# Mutating a minibinder against a universal stress protein

## The starting design

The starting design is an 88-residue minibinder, and its target is a universal stress protein.

Target sequence: MLKRILIAVDGSDHAHKALEQAVVLAESLKQPASLIIVHVNPSISLNEPALGVDLEARIAEEGQHIIQPVNELLAARSVHYETLLIAGDPVNEICRVAKDRSCDLIVMGTAGKSMLAEIVVGSVSHGVLKHAGCPVITVK

Starting binder sequence: SPPRVIGSETEEDEDGNITTERYLVQVDDRKHVVIVIIFRNGPDHVNLAVIGYDENGNVSQMEARVPREQLAEFAEAMFNAMVRRLRQ

Modelled complex:
Amino acid sequence: MLKRILIAVDGSDHAHKALEQAVVLAESLKQPASLIIVHVNPSISLNEPALGVDLEARIAEEGQHIIQPVNELLAARSVHYETLLIAGDPVNEICRVAKDRSCDLIVMGTAGKSMLAEIVVGSVSHGVLKHAGCPVITVK
Amino acid sequence: SPPRVIGSETEEDEDGNITTERYLVQVDDRKHVVIVIIFRNGPDHVNLAVIGYDENGNVSQMEARVPREQLAEFAEAMFNAMVRRLRQ
Repeated sequence: MLKRILIAVDGSDHAHKALEQAVVLAESLKQPASLIIVHVNPSISLNEPALGVDLEARIAEEGQHIIQPVNELLAARSVHYETLLIAGDPVNEICRVAKDRSCDLIVMGTAGKSMLAEIVVGSVSHGVLKHAGCPVITVK
Repeated sequence: SPPRVIGSETEEDEDGNITTERYLVQVDDRKHVVIVIIFRNGPDHVNLAVIGYDENGNVSQMEARVPREQLAEFAEAMFNAMVRRLRQ
């Protein structure tokens, strides 16, 4: 009954591995599933250039860097997908999108050790595991 | 050849309740192996791990915390995804 799968990406190797596995998982299902690929840009801080710099262009450039590998991976695949670039807190926004889009599953990467061995995972994946309203698969 | 369970283990707590189930699955003749682990550490949810070993010794792993009533669906989906990945 997996119909809508959210994949969280951040440009890291572990996020790319999670995306690859999520695509294989979607292709392995008996019914078609659609993918929502989400990248959450953290808010621009006071440490960023303030005036005279196009902050939207900088956010868009980072988003393009993240999304380009997604499009390359999925170009020859038959899975249905869309991509979202969102600004905000990663945990809150990932969980919010999963709820608003009625996702059945969240997939994300983790660079840390397994949560099943009392090991700390990354702060975003830990927060998503704790607050998500649907199952979460972590990939490493 | 088709995947085949070649080993299994269970662990129990002091009251005899199963706390962990572990299944070792041979997925083909090329030393591709998948381990499925079910941790029953809560009344409403279980933790599920699916670990794949390819012929070169590389390890891939998926983990999920799922409602008990969805365990069979997620175990099947994650297992099939891992088998497909190992065969790529």

Every structure and change in binding described here is predicted by computation, not measured.

The binder meets the target with its fifth strand and first helix. On the strand, Gln61 and Glu63 form backbone-to-backbone hydrogen bonds with target Lys140 and Thr138, while Met62 and Ala64 rest against target Ile137. On the helix, Phe74, Met78 and Ala81 cover nonpolar target side chains, while Glu76, Arg84 and Arg85 reach polar ones.

Each mutant is built on and compared with the current lead, the best design so far. Mutations are always in the binder.

## Alanine 81 to histidine and arginine 85 to histidine

Ala81 sits against Val24 and Leu25 of a target helix, and Arg85 against Gln21 of that helix. The mutant with histidine at both positions is predicted to underperform the current lead by a wide margin. No reliable bound arrangement emerges. A ring may be too bulky at position 81, but either mutation could be responsible.

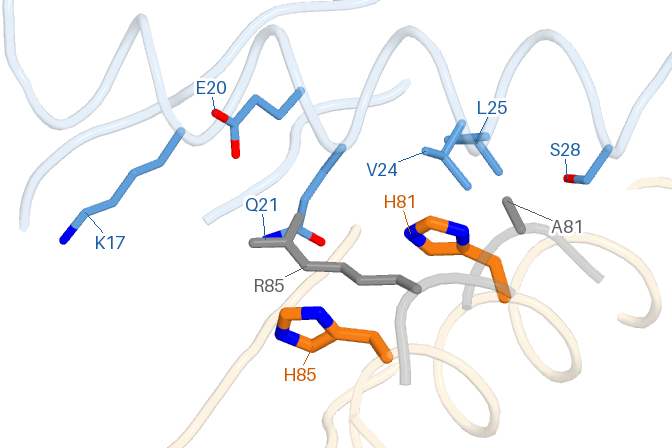
Alanine 81 to histidine and arginine 85 to histidine near target Gln21, Val24 and Leu25, with old side chains gray, new ones orange and target residues blue. In every panel, a dashed line is a polar contact in that particular model; a bond that most other predictions lack is treated as absent in the text.

## Arginine 84 to tyrosine

Arg84 lies along target Val24 and Glu27 and hydrogen-bonds to Ser28. For predicted binding, tyrosine here is detrimental. The mutant's placement is uncertain, but a stiff, neutral ring plausibly cannot replace a flexible, positive side chain beside a glutamate.

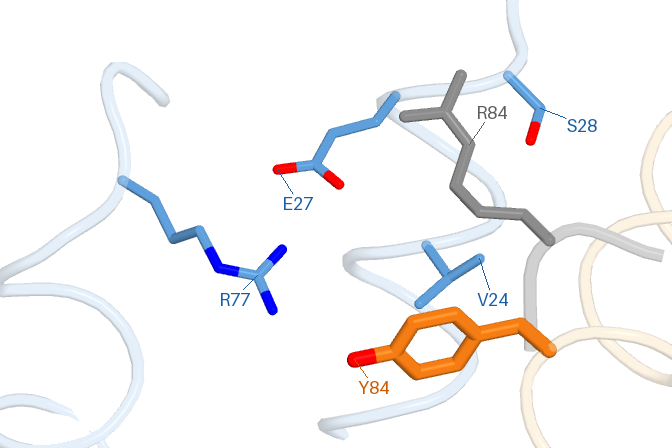
Arginine 84 to tyrosine, beside target Val24, Glu27 and Ser28.

## Phenylalanine 74 to threonine

Phe74 covers target Leu2, Leu105 and Pro135. If it becomes threonine, binding is expected to be far poorer. The binder has no dependable position on the target, probably because a small, partly polar side chain covers this hydrophobic patch badly.

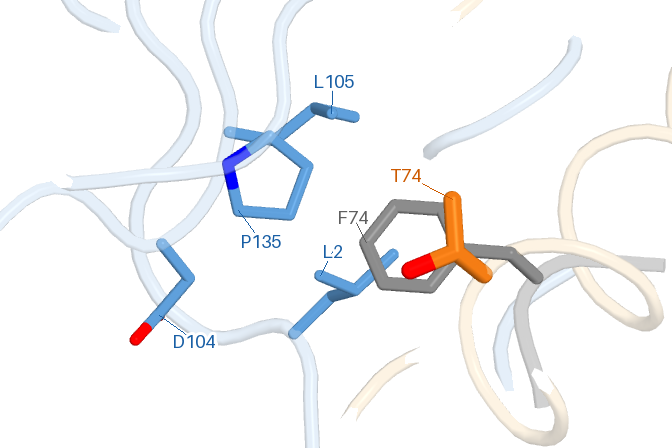
Phenylalanine 74 to threonine, facing target Leu2, Leu105 and Pro135.

## Methionine 62 to leucine

Met62 reaches from the strand to target Gln21 and Ile137. Introduced here, leucine is a large setback for predicted binding, with no convincing complex. Both residues are hydrophobic and similar in size, which suggests that methionine's flexible, unbranched shape matters.

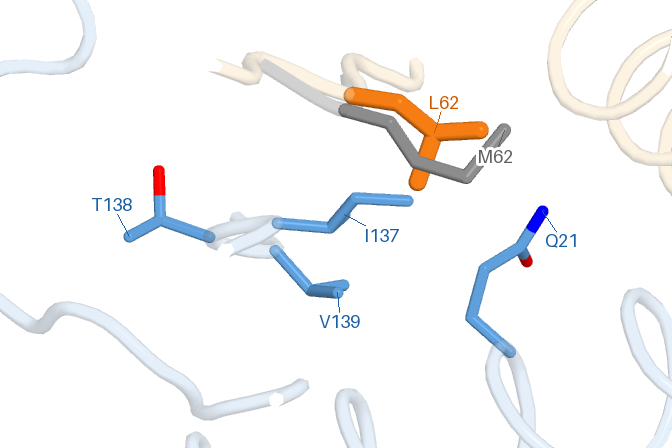
Methionine 62 to leucine, near target Gln21, Ile137 and Val139.

## Phenylalanine 74 to asparagine and arginine 84 to valine

Phe74 occupies the patch around target Leu2, and Arg84 contacts target Val24, Glu27 and Ser28. Modelling says this pair of mutations greatly weakens the interface. The binder cannot be placed reliably. Asparagine likely sacrifices hydrophobic burial, and valine reach and charge, though their shares are unknown.

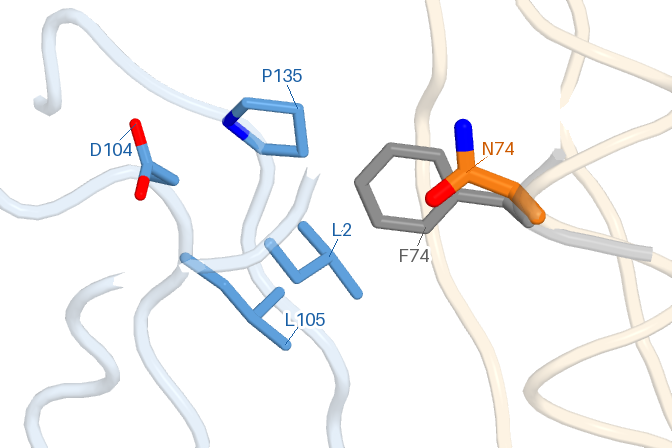
Phenylalanine 74 to asparagine, overlaid on the earlier design's pose beside target Leu2, Leu105 and Pro135.

## Glutamine 61 to histidine and alanine 64 to phenylalanine

Gln61 pairs with target Lys140, and Ala64 touches target Ile137. In brief, the prediction for this mutant is far worse. Its contacts are unresolved. Phenylalanine might crowd the paired strands apart, but the histidine cannot be cleared of blame.

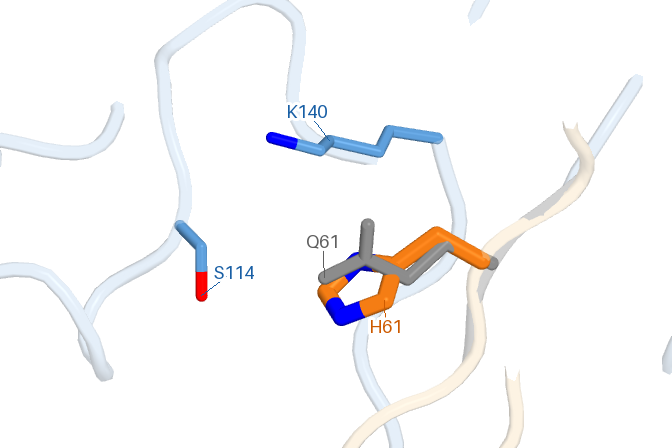
Glutamine 61 to histidine, overlaid on the earlier design's pose near target Ser114 and Lys140.

## Alanine 49 to phenylalanine and serine 60 to glutamine

Ala49, on the fourth strand, has no consistent target contact, and Ser60 only grazes target Lys17 and Lys140. The binder carrying both mutations is predicted to underperform the current lead. No clear binding mode appears, and the sparse original contacts do not explain the loss.

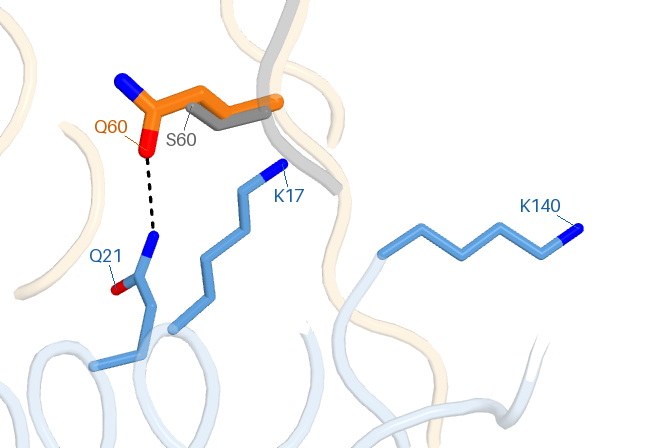
Serine 60 to glutamine, near target Lys17, Gln21 and Lys140.

## Arginine 84 to histidine

Arg84 spans target Val24, Glu27 and Ser28. As far as modelled binding goes, histidine in its place is detrimental. The complex is poorly defined, but histidine, shorter and mostly uncharged, probably cannot reproduce arginine's reach or its attraction to the glutamate.

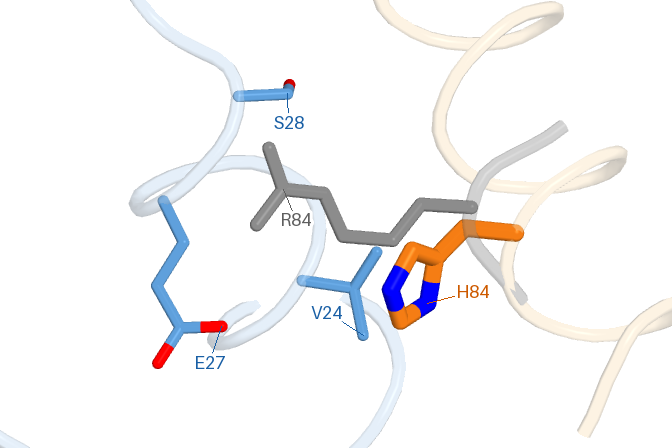
Arginine 84 to histidine, beside target Val24, Glu27 and Ser28.

## Phenylalanine 39 to leucine and methionine 62 to serine

Phe39, on the third strand, makes no lasting target contact, whereas Met62 touches target Gln21 and Ile137. With both mutations, binding is expected to be much poorer, and no trustworthy arrangement results. Serine may leave a gap at position 62, although the leucine could also contribute.

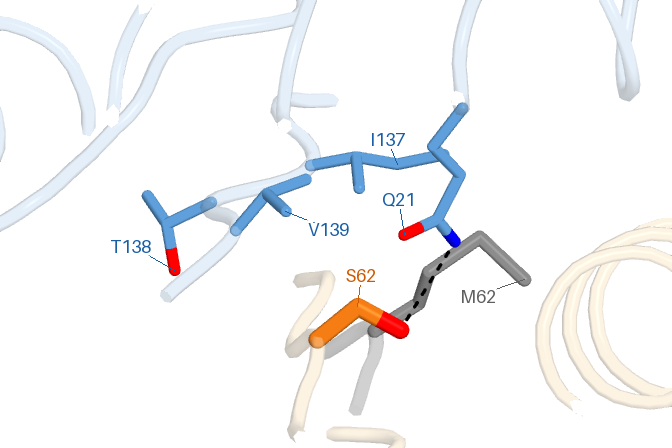
Methionine 62 to serine, near target Gln21 and Ile137.

## Glutamine 61 to glutamate and glutamate 76 to asparagine

Gln61 lies against target Lys140, and Glu76 forms a salt bridge with target Lys30. Introduced together, these mutations are roughly neutral for predicted binding and are not carried forward. Glu61 keeps both the packing and the backbone hydrogen bond, which needs no particular side chain. Asn76 loses the salt bridge, so that bridge may add little, unless the two effects cancel.

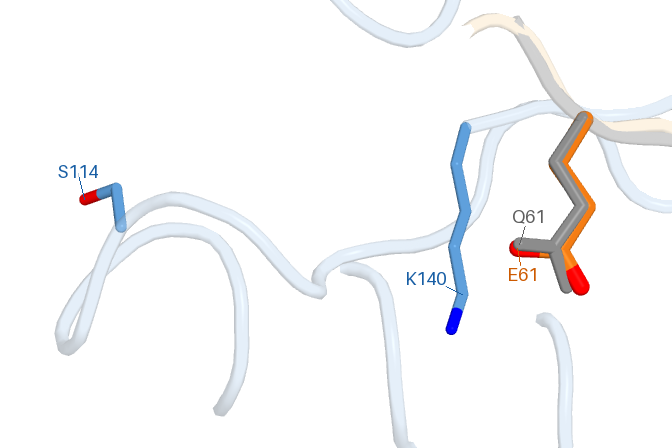
Glutamine 61 to glutamate, near target Ser114 and Lys140.

## Arginine 85 to aspartate

Arg85 rests on target Gln21. Modelling says aspartate here weakens the interface, leaving the binder's position in doubt. Its short side chain may not reach that glutamine, and its negative charge may be unwelcome near target Glu20.

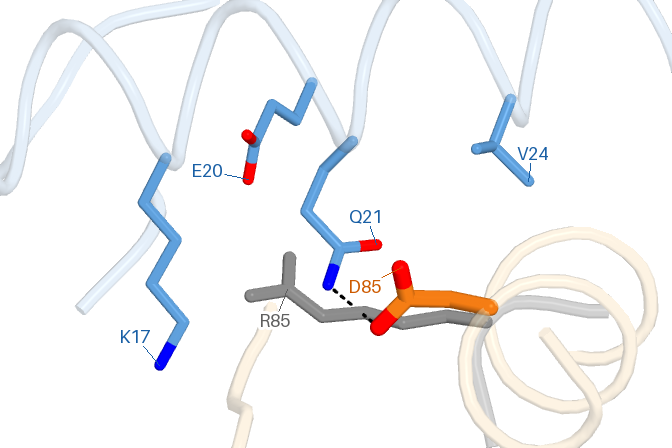
Arginine 85 to aspartate, near target Lys17, Glu20 and Gln21.

## Alanine 81 to serine

Ala81 nestles against target Val24 and Leu25. In a word, the prediction for serine is better, and this mutant becomes the current lead. Ser81 still touches target Leu25 and adds hydrogen bonds to that residue's backbone and to target Gln21. The hydroxyl seems to supply polar bonds while remaining small enough for a tight site.

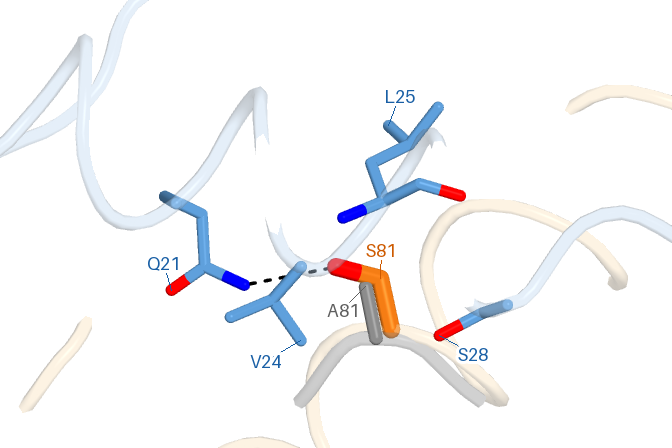
Alanine 81 to serine, facing target Gln21, Val24 and Leu25.

## Methionine 62 to isoleucine and arginine 84 to methionine

Met62 contacts target Gln21 and Ile137. In the current lead, Arg84 lies on target Val24 and Glu27, holding the latter by a salt bridge and a hydrogen bond to its backbone. The double mutant is predicted to underperform that lead. Ile62 keeps its neighbours and adds target Val139, while Met84 touches target Glu27 and Ser28 without polar bonds. Losing those bonds, branching at position 62, or both may outweigh the added contact.

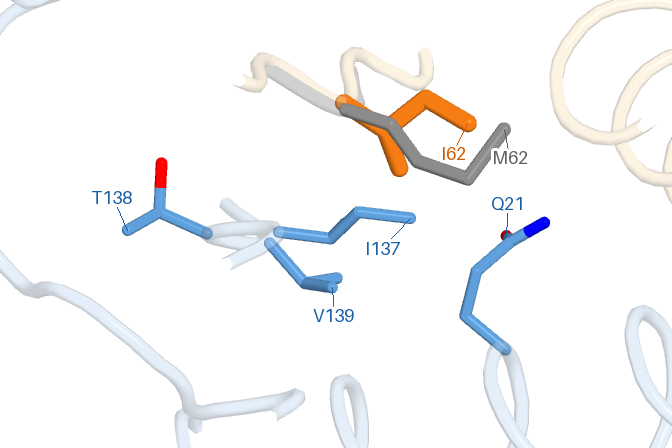
Methionine 62 to isoleucine, near target Gln21, Ile137 and Val139.

## Glutamate 73 to valine and arginine 84 to histidine

Glu73, on the helix, touches target Met1, and Arg84 engages target Val24 and Glu27. For computed binding, this combination is detrimental. Val73 only brushes target Met1, His84 retains just target Val24, and binder Glu76 loses its salt bridge to target Lys30. Since histidine 84 alone is unfavorable in the starting design, it probably accounts for part of the loss.

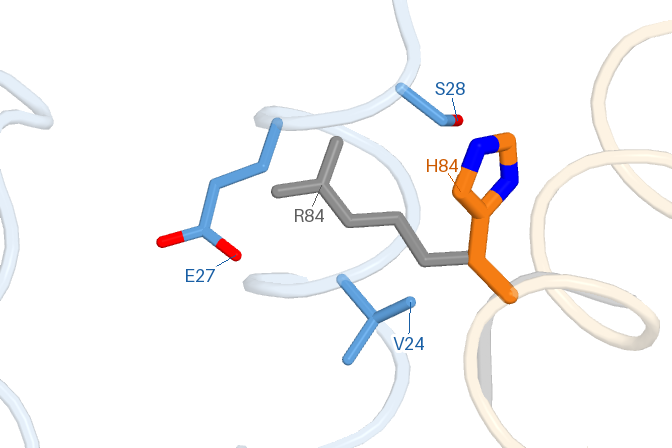
Arginine 84 to histidine, alongside target Val24, Glu27 and Ser28.

## Glutamate 63 to asparagine and methionine 82 to glutamine

In the current lead, Glu63 pairs with target Thr138 and hydrogen-bonds to target Ser114 and the Met115 backbone. Met82, on the helix, scarcely reaches target Gln21. If both mutations are made, binding is expected to be better, so this mutant becomes the current lead, retaining Ser81.

Asn63 keeps the strand pairing but trades the other contacts for target Ile119, while Gln82 remains marginal. Elsewhere, binder Ser60 gains a hydrogen bond to target Gln21, binder Ile51 meets target Leu116, and binder Phe39 shifts from Leu116 to Ala117. Binder Glu73 loses target Met1, and binder Arg84 its bond to the target backbone. The gain may reflect this wider resettling and cannot be assigned to one mutation.

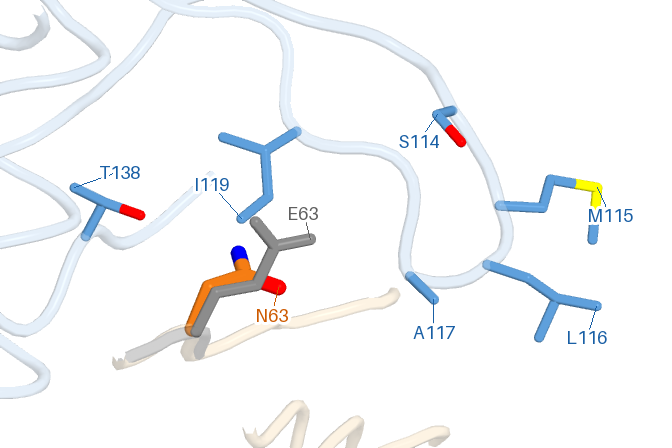
Glutamate 63 to asparagine, near target Ser114, Met115, Ile119 and Thr138.

## Phenylalanine 74 to aspartate and glutamine 82 to methionine

Phe74 now covers target Leu2 and Pro135, and Gln82 skims target Gln21. Introduced into the current lead, these mutations are a severe setback for predicted binding, with no well-defined complex. Burying a charge in a hydrophobic patch is the likelier cause, though restoring Met82 may play a part.

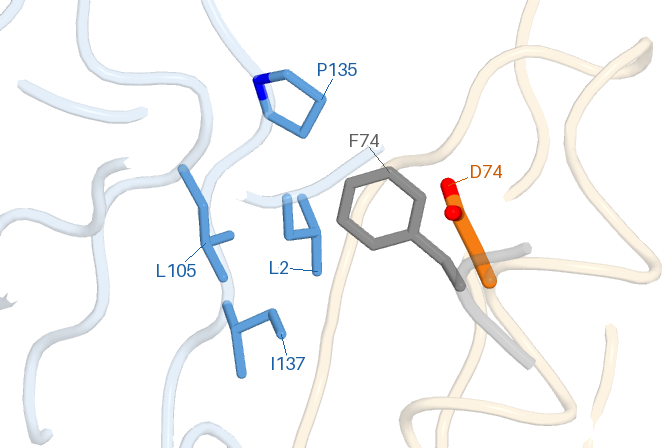
Phenylalanine 74 to aspartate, overlaid on the earlier design's pose near target Leu2, Leu105 and Pro135.

## Phenylalanine 74 to isoleucine and arginine 85 to lysine

Phe74 sits on target Leu2 and Pro135, while Arg85 now makes only glancing contact with target Gln21 and Val24. Modelling says this pair strengthens the interface, and both mutations are carried forward. Ile74 keeps both hydrophobic contacts, and Lys85 hydrogen-bonds to target Gln21. Binder Gln70 also reaches target Pro135, and binder Glu73 regains target Met1 and bonds to the Leu2 backbone. The helix may seat more closely, although neither mutation is tested alone.

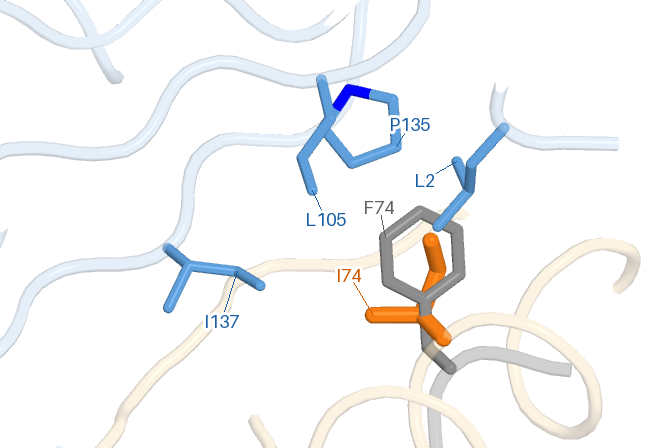
Phenylalanine 74 to isoleucine, facing target Leu2, Leu105 and Pro135.

## The best design

The best design carries Asn63, Ile74, Ser81, Gln82 and Lys85. It has a confidently modelled interface and is predicted to bind far better than the starting design.

Final binder sequence: SPPRVIGSETEEDEDGNITTERYLVQVDDRKHVVIVIIFRNGPDHVNLAVIGYDENGNVSQMNARVPREQLAEIAEAMFNSQVRKLRQ

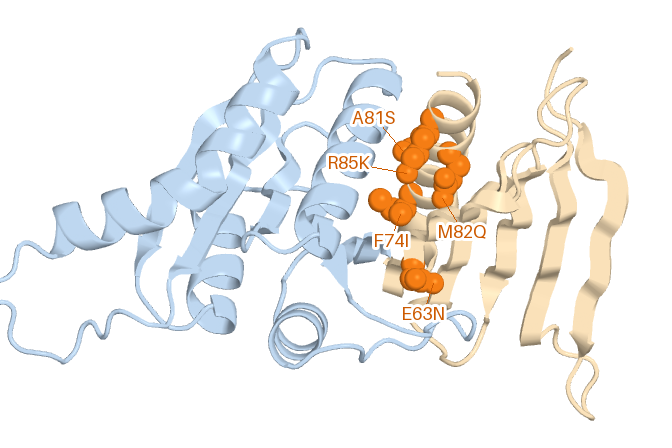
The whole final complex, with the target pale blue, the binder pale orange and side chains that differ from the start as orange spheres.

## What this target wants from a binder

The predictions favor a binder strand whose backbone, at positions 61 and 63, pairs with target Lys140 and Thr138, with binder Met62, Ala64 and Met78 gathered around target Ile137. Methionine is preferred at 62, where even leucine fares badly.

On the binder helix, they favor a substantial hydrophobe at 74, isoleucine or phenylalanine, over target Leu2 and Pro135. They also favor a small hydrogen-bonding serine at 81 and arginine at 84 beside target Glu27. Target Gln21 is a shared polar partner for binder Ser60, Ser81 and Lys85.

The predictions argue against polar or charged residues at 74, rings or shorter side chains at 84, and aspartate at 85. Added bulk at 49, 60, 64 or 81 also looks risky, though that evidence comes only from double mutants.